# A helical minibinder against a pyridoxamine 5'-phosphate oxidase family protein

The binder covers a patch of strands, loops and a short helix on a pyridoxamine 5'-phosphate oxidase family protein from Actinomycetes. The patch combines a phenylalanine and a methionine with basic side chains. All structures and binding outcomes here come from computation, not measurement.

Target sequence: MTADQRMEHFSEAEALALVGTVPFGRIVFSRFALPAVHVVNFKLDGRDIVFRTRKGSMFAAGVADTVVAFEVDRIDERARTGWTVTFLGRAKLVTDPAEKERLAGLGIDTWAPGERNYFIKITTQTVVGRRIPHADDDTDHGKDGKDGNDGEGGN

Starting binder: SDYVEDFLEGLEAQRRALERIIRRARLDDEEWYRRLDREFDEIAREGKELLAEIAEIEDDEEFHRLQVEFYREMSARARRIRRAVIRAARARR

A model of the two together, with the target as the first chain:
Amino acid sequence: MTADQRMEHFSEAEALALVGTVPFGRIVFSRFALPAVHVVNFKLDGRDIVFRTRKGSMFAAGVADTVVAFEVDRIDERARTGWTVTFLGRAKLVTDPAEKERLAGLGIDTWAPGERNYFIKITTQTVVGRRIPHADDDTDHGKDGKDGNDGEGGN
Amino acid sequence: SDYVEDFLEGLEAQRRALERIIRRARLDDEEWYRRLDREFDEIAREGKELLAEIAEIEDDEEFHRLQVEFYREMSARARRIRRAVIRAARARR
Repeated sequence: MTADQRMEHFSEAEALALVGTVPFGRIVFSRFALPAVHVVNFKLDGRDIVFRTRKGSMFAAGVADTVVAFEVDRIDERARTGWTVTFLGRAKLVTDPAEKERLAGLGIDTWAPGERNYFIKITTQTVVGRRIPHADDDTDHGKDGKDGNDGEGGN
Repeated sequence: SDYVEDFLEGLEAQRRALERIIRRARLDDEEWYRRLDREFDEIAREGKELLAEIAEIEDDEEFHRLQVEFYREMSARARRIRRAVIRAARARR
């Protein structure tokens, strides 16, 4: 599956609309110089990603004021279709009391135990969307798909 | 839940990764393992002391700022040890 053909099908508005239908995403960051991934409940605040964290979280300290990736997807295994959206942006702990109060109104759930009264906001720099094509479409266009899809640049 | 546990867990993961590199490179000996233990035990000890001091801070902005600085300093120390191990592994050949 290549990203460049599927990117032509997603405007930012379309990507944000799809992302808004999913309650979980994955933040990709560096933890002590090794890659790490955490699954979090989140909400969109405009084009930005917001999720909750606990005071003193070493995860929150590790992502603060760094550029991170945030990935959201929905895959239909039966239809072999779906989409993925990746955000790149700078993550910051929200410290302003008025902003914390505003974000509390977004209704971000947490499934993990413990109080999570702090927020991380990812200020989005870029959005990249990819589509997983329907399997029947691939079969119907297999020969053309080889020449066209792969010839259009790969990943 | 406990941020000291989170810190120590991340540090231990790094130690284990470096131990695997040492073993695969057949870096000769107990000296590299003793060095790893000394370095990581020192980071763990100093880190626990700093986190205990940071835990007493009531101002949220100051608390967060110091936690970020703490994390960056401890990560930099772990990275320096990692670079030393990798250089030694490459020189082994």

The binder has three helices and meets the target mainly through helices 1 and 3. Each design applies swaps to the template, the best binder so far, and is compared with it.

## Helix 1 and the target's Phe32 loop

Design 1 is D6N/F7W/E61A. Binder Asp6 makes a backbone hydrogen bond with target Arg31, Phe7 packs against target Phe32 and Met58, and Glu61 touches target Thr95. Predicted affinity decreases, and no reliable binding arrangement emerges. Lost charge or tryptophan's bulk could be responsible.

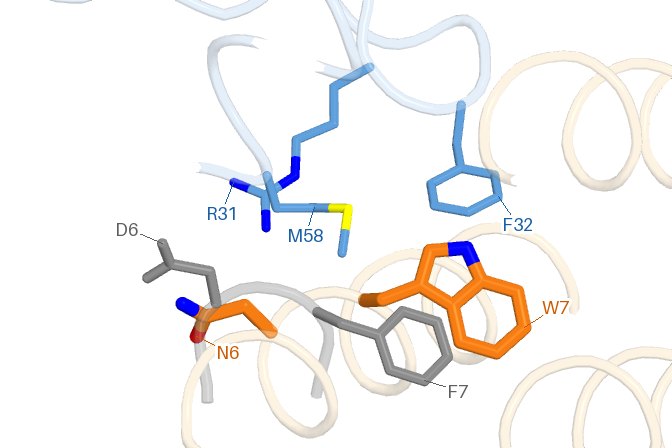
D6N/F7W near target Arg31, Phe32 and Met58, with old side chains gray, new ones orange and target residues blue. Here and below, any dashes link polar atoms that lie close in one sampled model; the text counts only contacts that most of the models share.

In design 2, Y3E/Q14S/R79E, the outgoing Tyr3 rests on target Gly56, Gln14 hydrogen-bonds to the target's Phe32 backbone, and Arg79 touches target Ala33. The combination is expected to enhance affinity and becomes the template. Glu3 forms a salt bridge with target Arg54, while Ser14 keeps the hydrogen bond and packs against that phenylalanine. Glu79 barely reaches the target, so the helix 1 swaps are likelier contributors.

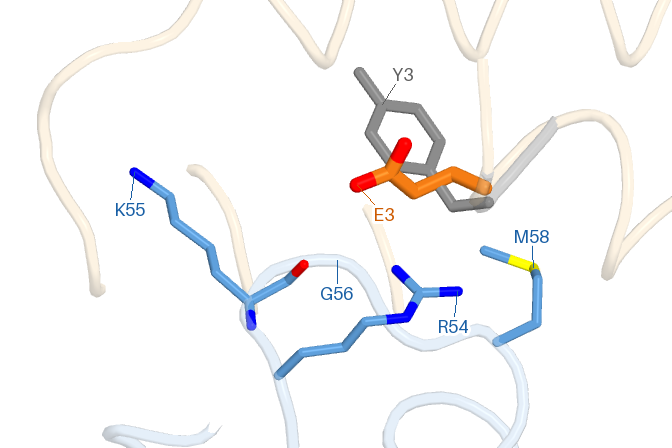
Y3E beside target Arg54, Gly56 and Met58.

Design 3 brings G10N/L11N/D60A. Binder Gly10 and Leu11 graze target Phe32, while Asp60 pairs with target Lys55 and hydrogen-bonds to target Tyr118. It comes out behind in the prediction, without a dependable model of the complex. Alanine cannot make those polar bonds, and asparagines may suit the aromatic neighbour poorly.

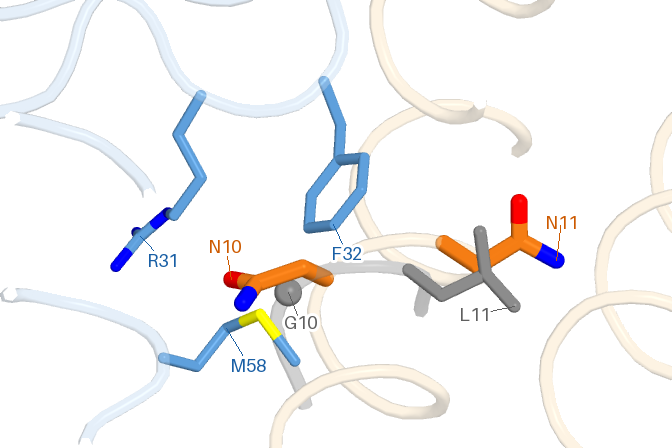
G10N/L11N near target Arg31, Phe32 and Met58.

## Along helix 3

Design 4, Y33F/K48E/E79R, changes binder Tyr33 and Lys48, both without lasting target contacts, and Glu79, which brushes target Ala33. Predicted affinity is about the same, and the template stays. Arg79 regains its packing, while the other positions remain unengaged. This suggests R79E contributed little earlier.

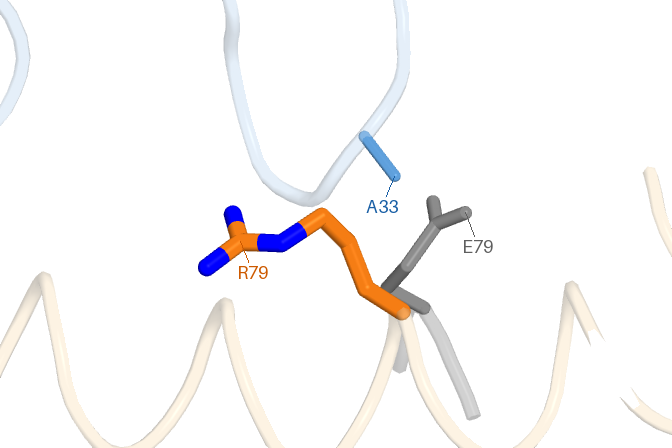
E79R beside target Ala33.

Design 5 is H64V/Y71Q/E79M. Besides Glu79, it replaces His64, which lies on target Leu93, and Tyr71, which bonds to the target's Ser30 backbone and covers its Phe32, Met58, Ala61 and Gly62. The predicted effect is neutral, leaving the template unchanged. Val64 keeps its partner and Met79 packs on target Ala33, but Gln71 loses target Ser30 and Phe32. A new bond from binder Ser75 to the target's Phe32 backbone may compensate.

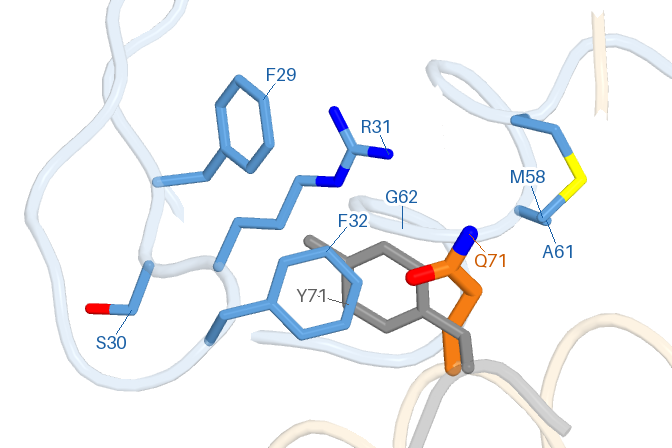
Y71Q among target Ser30, Phe32, Met58, Ala61 and Gly62.

Design 6 introduces E19R/Q67M/S75N. Binder Glu19 has no steady partner, Gln67 touches target Ala61 and bonds to the target's Gly56 backbone, and Ser75 skims target Phe32. Predicted affinity increases, making this the template. Met67 packs on target Met58, Asn75 hydrogen-bonds to the target's Phe32 and Ala33 backbone, and Arg19 stays free. Nonpolar packing and an amide long enough to reach the loop plausibly both help.

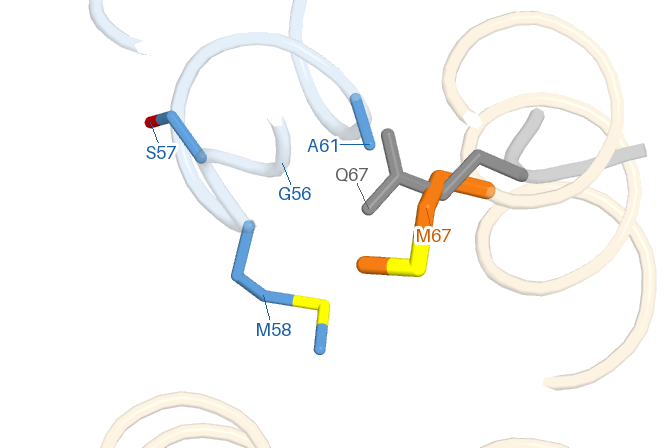
Q67M beside target Gly56, Met58 and Ala61.

## Around target Arg31

In design 7, D6L/F7L/L11M, Asp6 starts with both a salt bridge and a backbone hydrogen bond to target Arg31, while Phe7 and Leu11 contact target Phe32. These swaps are expected to reduce affinity. Leu7 and Met11 keep that contact, but Leu6 only packs on target Met58, and binder Ser14 loses its packing. The missing polar bonds may contribute.

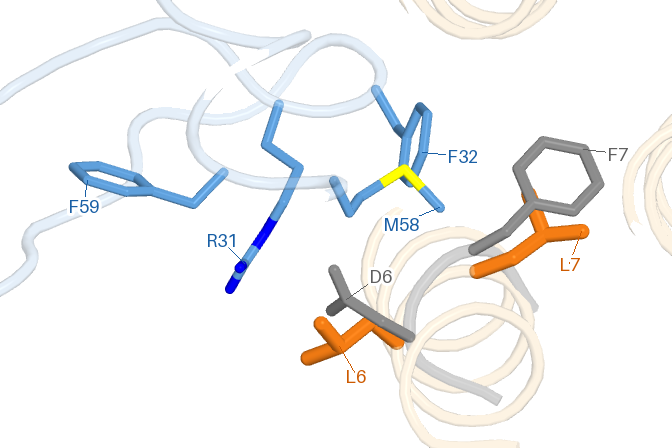
D6L/F7L near target Arg31, Phe32 and Met58.

Design 8 is G10M/E58W/M74V. Binder Gly10 lightly touches target Arg31 and Phe32, Glu58 grazes target Lys55, and Met74 packs on target Phe32. Predicted affinity hardly moves, so the template stands. Trp58 and Val74 keep similar contacts. Met10 packs against target Arg31, Phe32 and Met58, but binder Asp6 loses its contacts, suggesting an even trade.

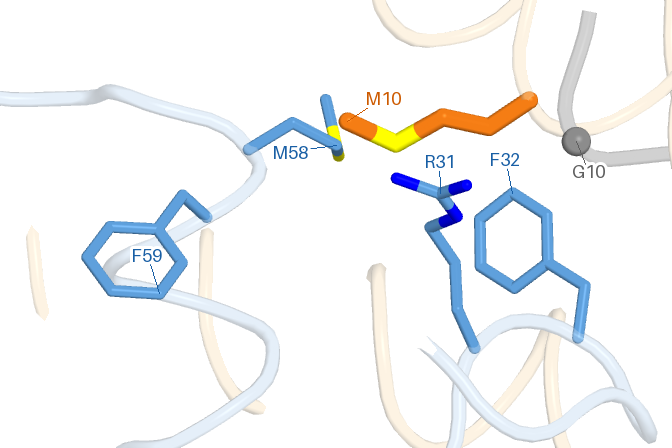
G10M among target Arg31, Phe32 and Met58.

Design 9 makes A13L/E61T/R72F. Binder Ala13 and Glu61 just reach target Leu34 and Thr95, respectively, and Arg72 forms a salt bridge with target Asp65. It comes out ahead in the prediction and becomes the template. Leu13 only grazes the target, and Thr61 and Phe72 make no stable contact, so the new residues' contacts do not explain the gain. Small adjustments may matter: binder Asn75 gains a hydrogen bond to target Ser30, and Met67 moves from target Met58 to Ala61.

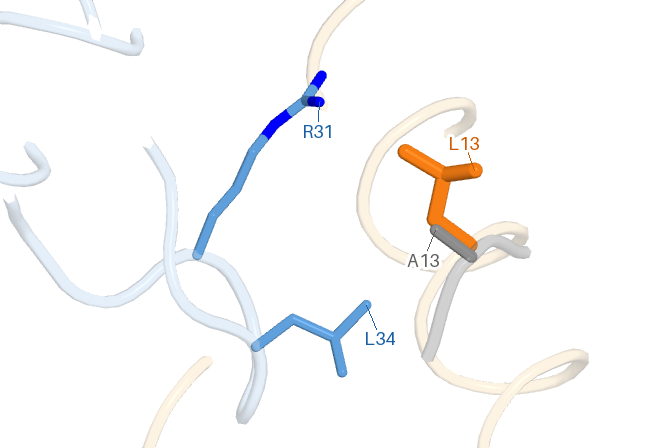
A13L near target Arg31 and Leu34.

## Around target Met58 and Ala33

Design 10, F7Y/F63K/Y71W, alters three aromatics: Phe7 and Tyr71, which both touch target Phe32 and Met58, and Phe63, which lies on target Lys55 and Gly56. The predicted effect is strongly negative. Tyr7 keeps its partners, and Trp71 trades the backbone bond with target Ser30 for one with Gly62. Lys63 loses contact with target Lys55, possibly through charge repulsion, and binder Glu9 loses its salt bridge to target Arg31.

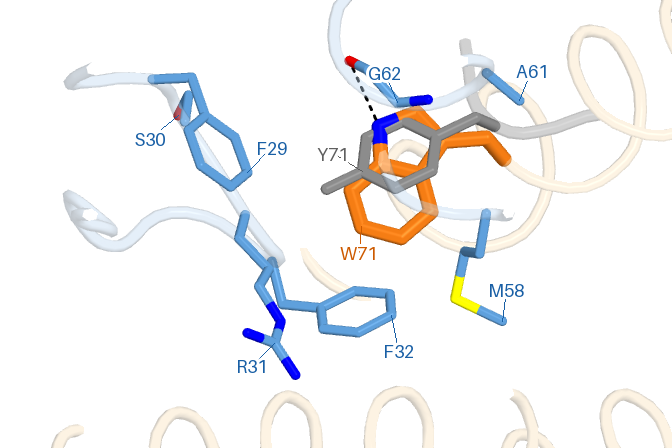
Y71W among target Ser30, Phe32, Met58 and Gly62.

Design 11 is E3Y/R19E/M67F. Binder Glu3 pairs with target Arg54 and bonds to the target's Met58 backbone, Arg19 is unengaged, and Met67 rests on target Ala61. Predicted affinity decreases sharply. Tyr3 loses both polar bonds. Phe67 touches more of the target, yet binder Leu51 and Met74 lose their packing and Asn75 its bond to target Ser30, perhaps because the ring displaces the binder.

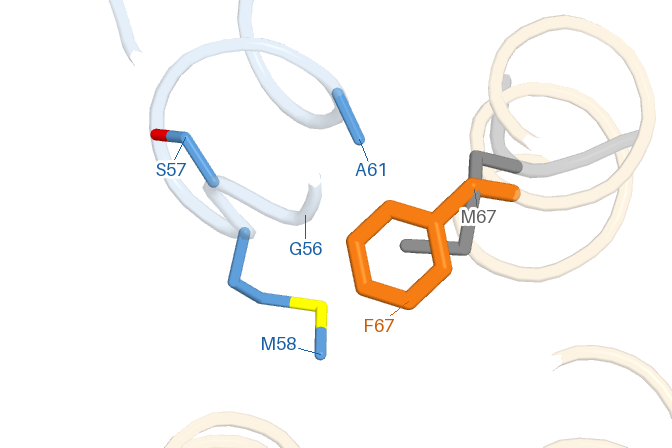
M67F beside target Gly56, Met58 and Ala61.

Design 12 applies M67E/N75S/A78L. Met67 contacts target Ala61, Asn75 bonds to target Ser30 and the loop beyond it, and Ala78 packs on target Phe32. It falls far behind in the prediction. Leu78 keeps its contact, but Glu67 and Ser75 hardly touch the target, and binder Glu3 loses its polar bonds. Serine is probably too short to replace asparagine's network.

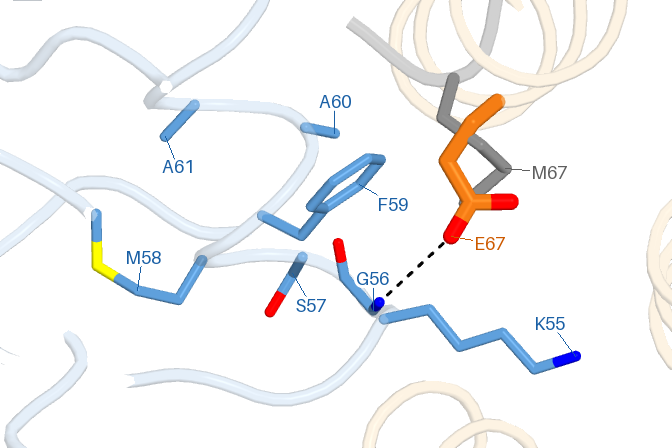
M67E near target Gly56, Met58 and Ala61.

In design 13, L13I/L51D/R82K, Leu13 initially brushes target Arg31 and Leu34, Leu51 packs on target Met58, and Arg82 on target Ala33. The swaps are expected to reduce affinity greatly. Ile13 remains peripheral, and Lys82 adds a bond to the target's Ala33 backbone. However, Asp51 disengages, and binder Asp6 and Phe70 also lose target Met58. A charge probably disrupts this nonpolar cluster.

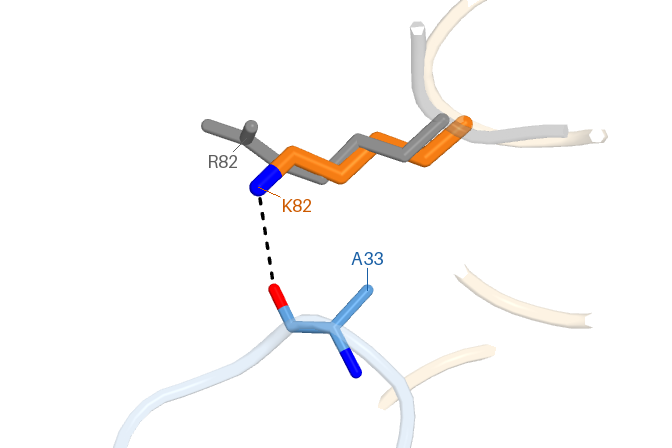
R82K beside target Ala33.

## Charged edges and the centre

Design 14 is D6E/S14D/M67Y. Binder Asp6 pairs with target Arg31, Ser14 bonds to the target's Phe32 backbone, and Met67 touches target Ala61. Predicted affinity drops steeply, and the binder's placement is uncertain. Aspartate lacks serine's hydrogen-bond donor and tyrosine may crowd the interface, but the causes cannot be separated.

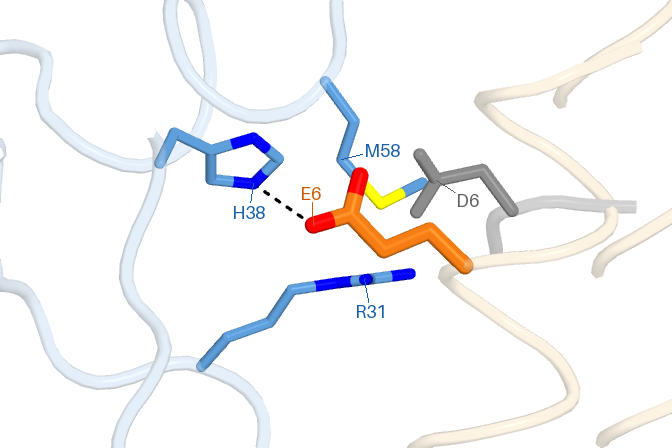
D6E near target Arg31 and Met58.

Design 15, E3V/E9S/Y71K, replaces Glu3 and Glu9, which pair with target Arg54 and Arg31, and the centrally packed Tyr71. The predicted effect is heavily negative, with no trustworthy complex. Neither salt bridge can survive, and lysine, unlike the glutamine tolerated earlier, would put a charge against nonpolar surface.

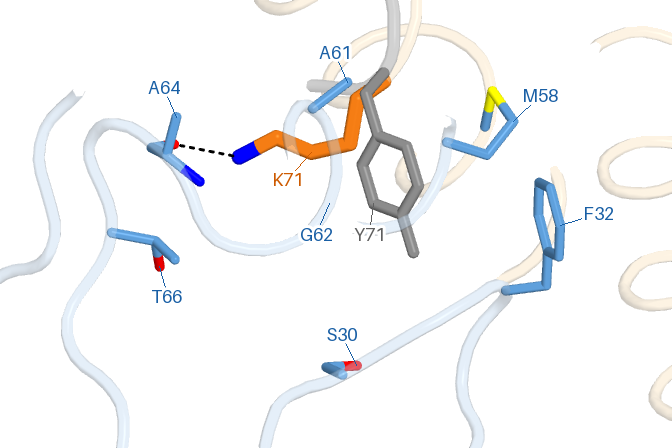
Y71K among target Phe32, Met58, Ala61 and Gly62.

Design 16 is A17M/F63W/M67K. Binder Ala17 touches target Leu34, Phe63 target Lys55 and Gly56, and Met67 target Ala61. It comes out far behind in the prediction. Each new residue keeps those partners, but binder Glu3 loses its packing and its salt bridge to target Arg54. Added bulk or positive charge may disturb that edge.

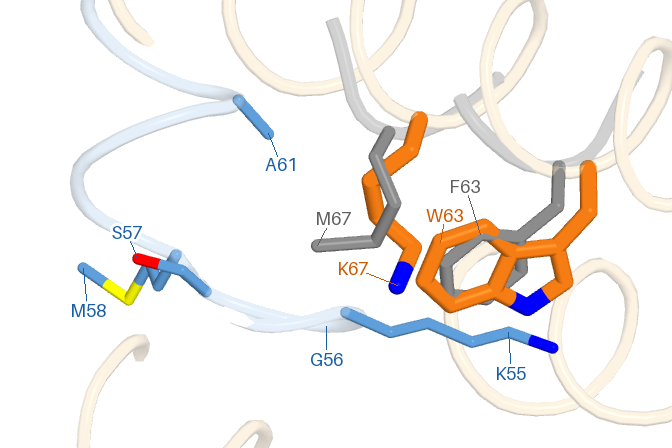
F63W/M67K near target Lys55, Gly56 and Ala61.

## What the target wants

Design 9 is the best overall, with a confidently modelled interface and predicted affinity far above the start. It carries Y3E/A13L/Q14S/E19R/E61T/Q67M/R72F/S75N/R79E.

Final binder: SDEVEDFLEGLELSRRALRRIIRRARLDDEEWYRRLDREFDEIAREGKELLAEIAEIEDDTEFHRLMVEFYFEMNARAERIRRAVIRAARARR

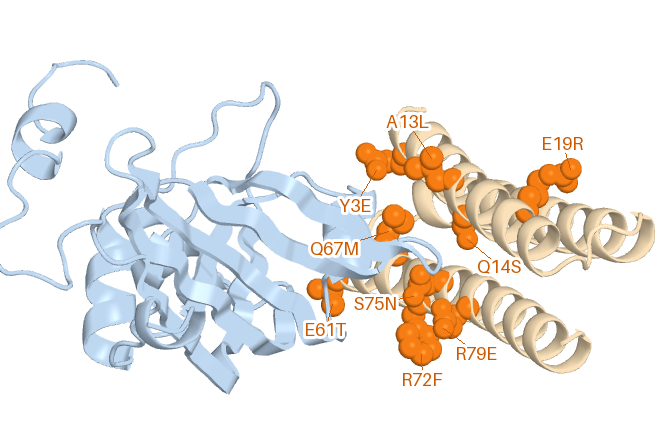
The final complex, with the target pale blue, the binder pale orange and side chains changed from the start as orange spheres.

Because swaps come in groups, individual preferences are inferences. The predictions favor nonpolar packing around target Phe32, Met58 and Ala61, supplied by binder Phe7, Leu11, Leu51, Met67, Phe70 and Tyr71, with Phe63 over target Lys55 and Gly56. They favor acids at binder positions 3, 6, 9 and 60, facing target Arg54, Arg31 and Lys55. Small neutral hydrogen-bonding residues, binder Ser14 and Asn75, suit the backbone of the target's Phe32 loop.

Binder positions 64, 74 and 79 appear tolerant, and position 71 accepts glutamine in one combination. The predictions argue against stripping the acids, shortening Asn75, putting charges at binder positions 51, 63, 67 or 71, or placing an aromatic ring at 67. Extra packing appears to offer little when it costs established contacts nearby.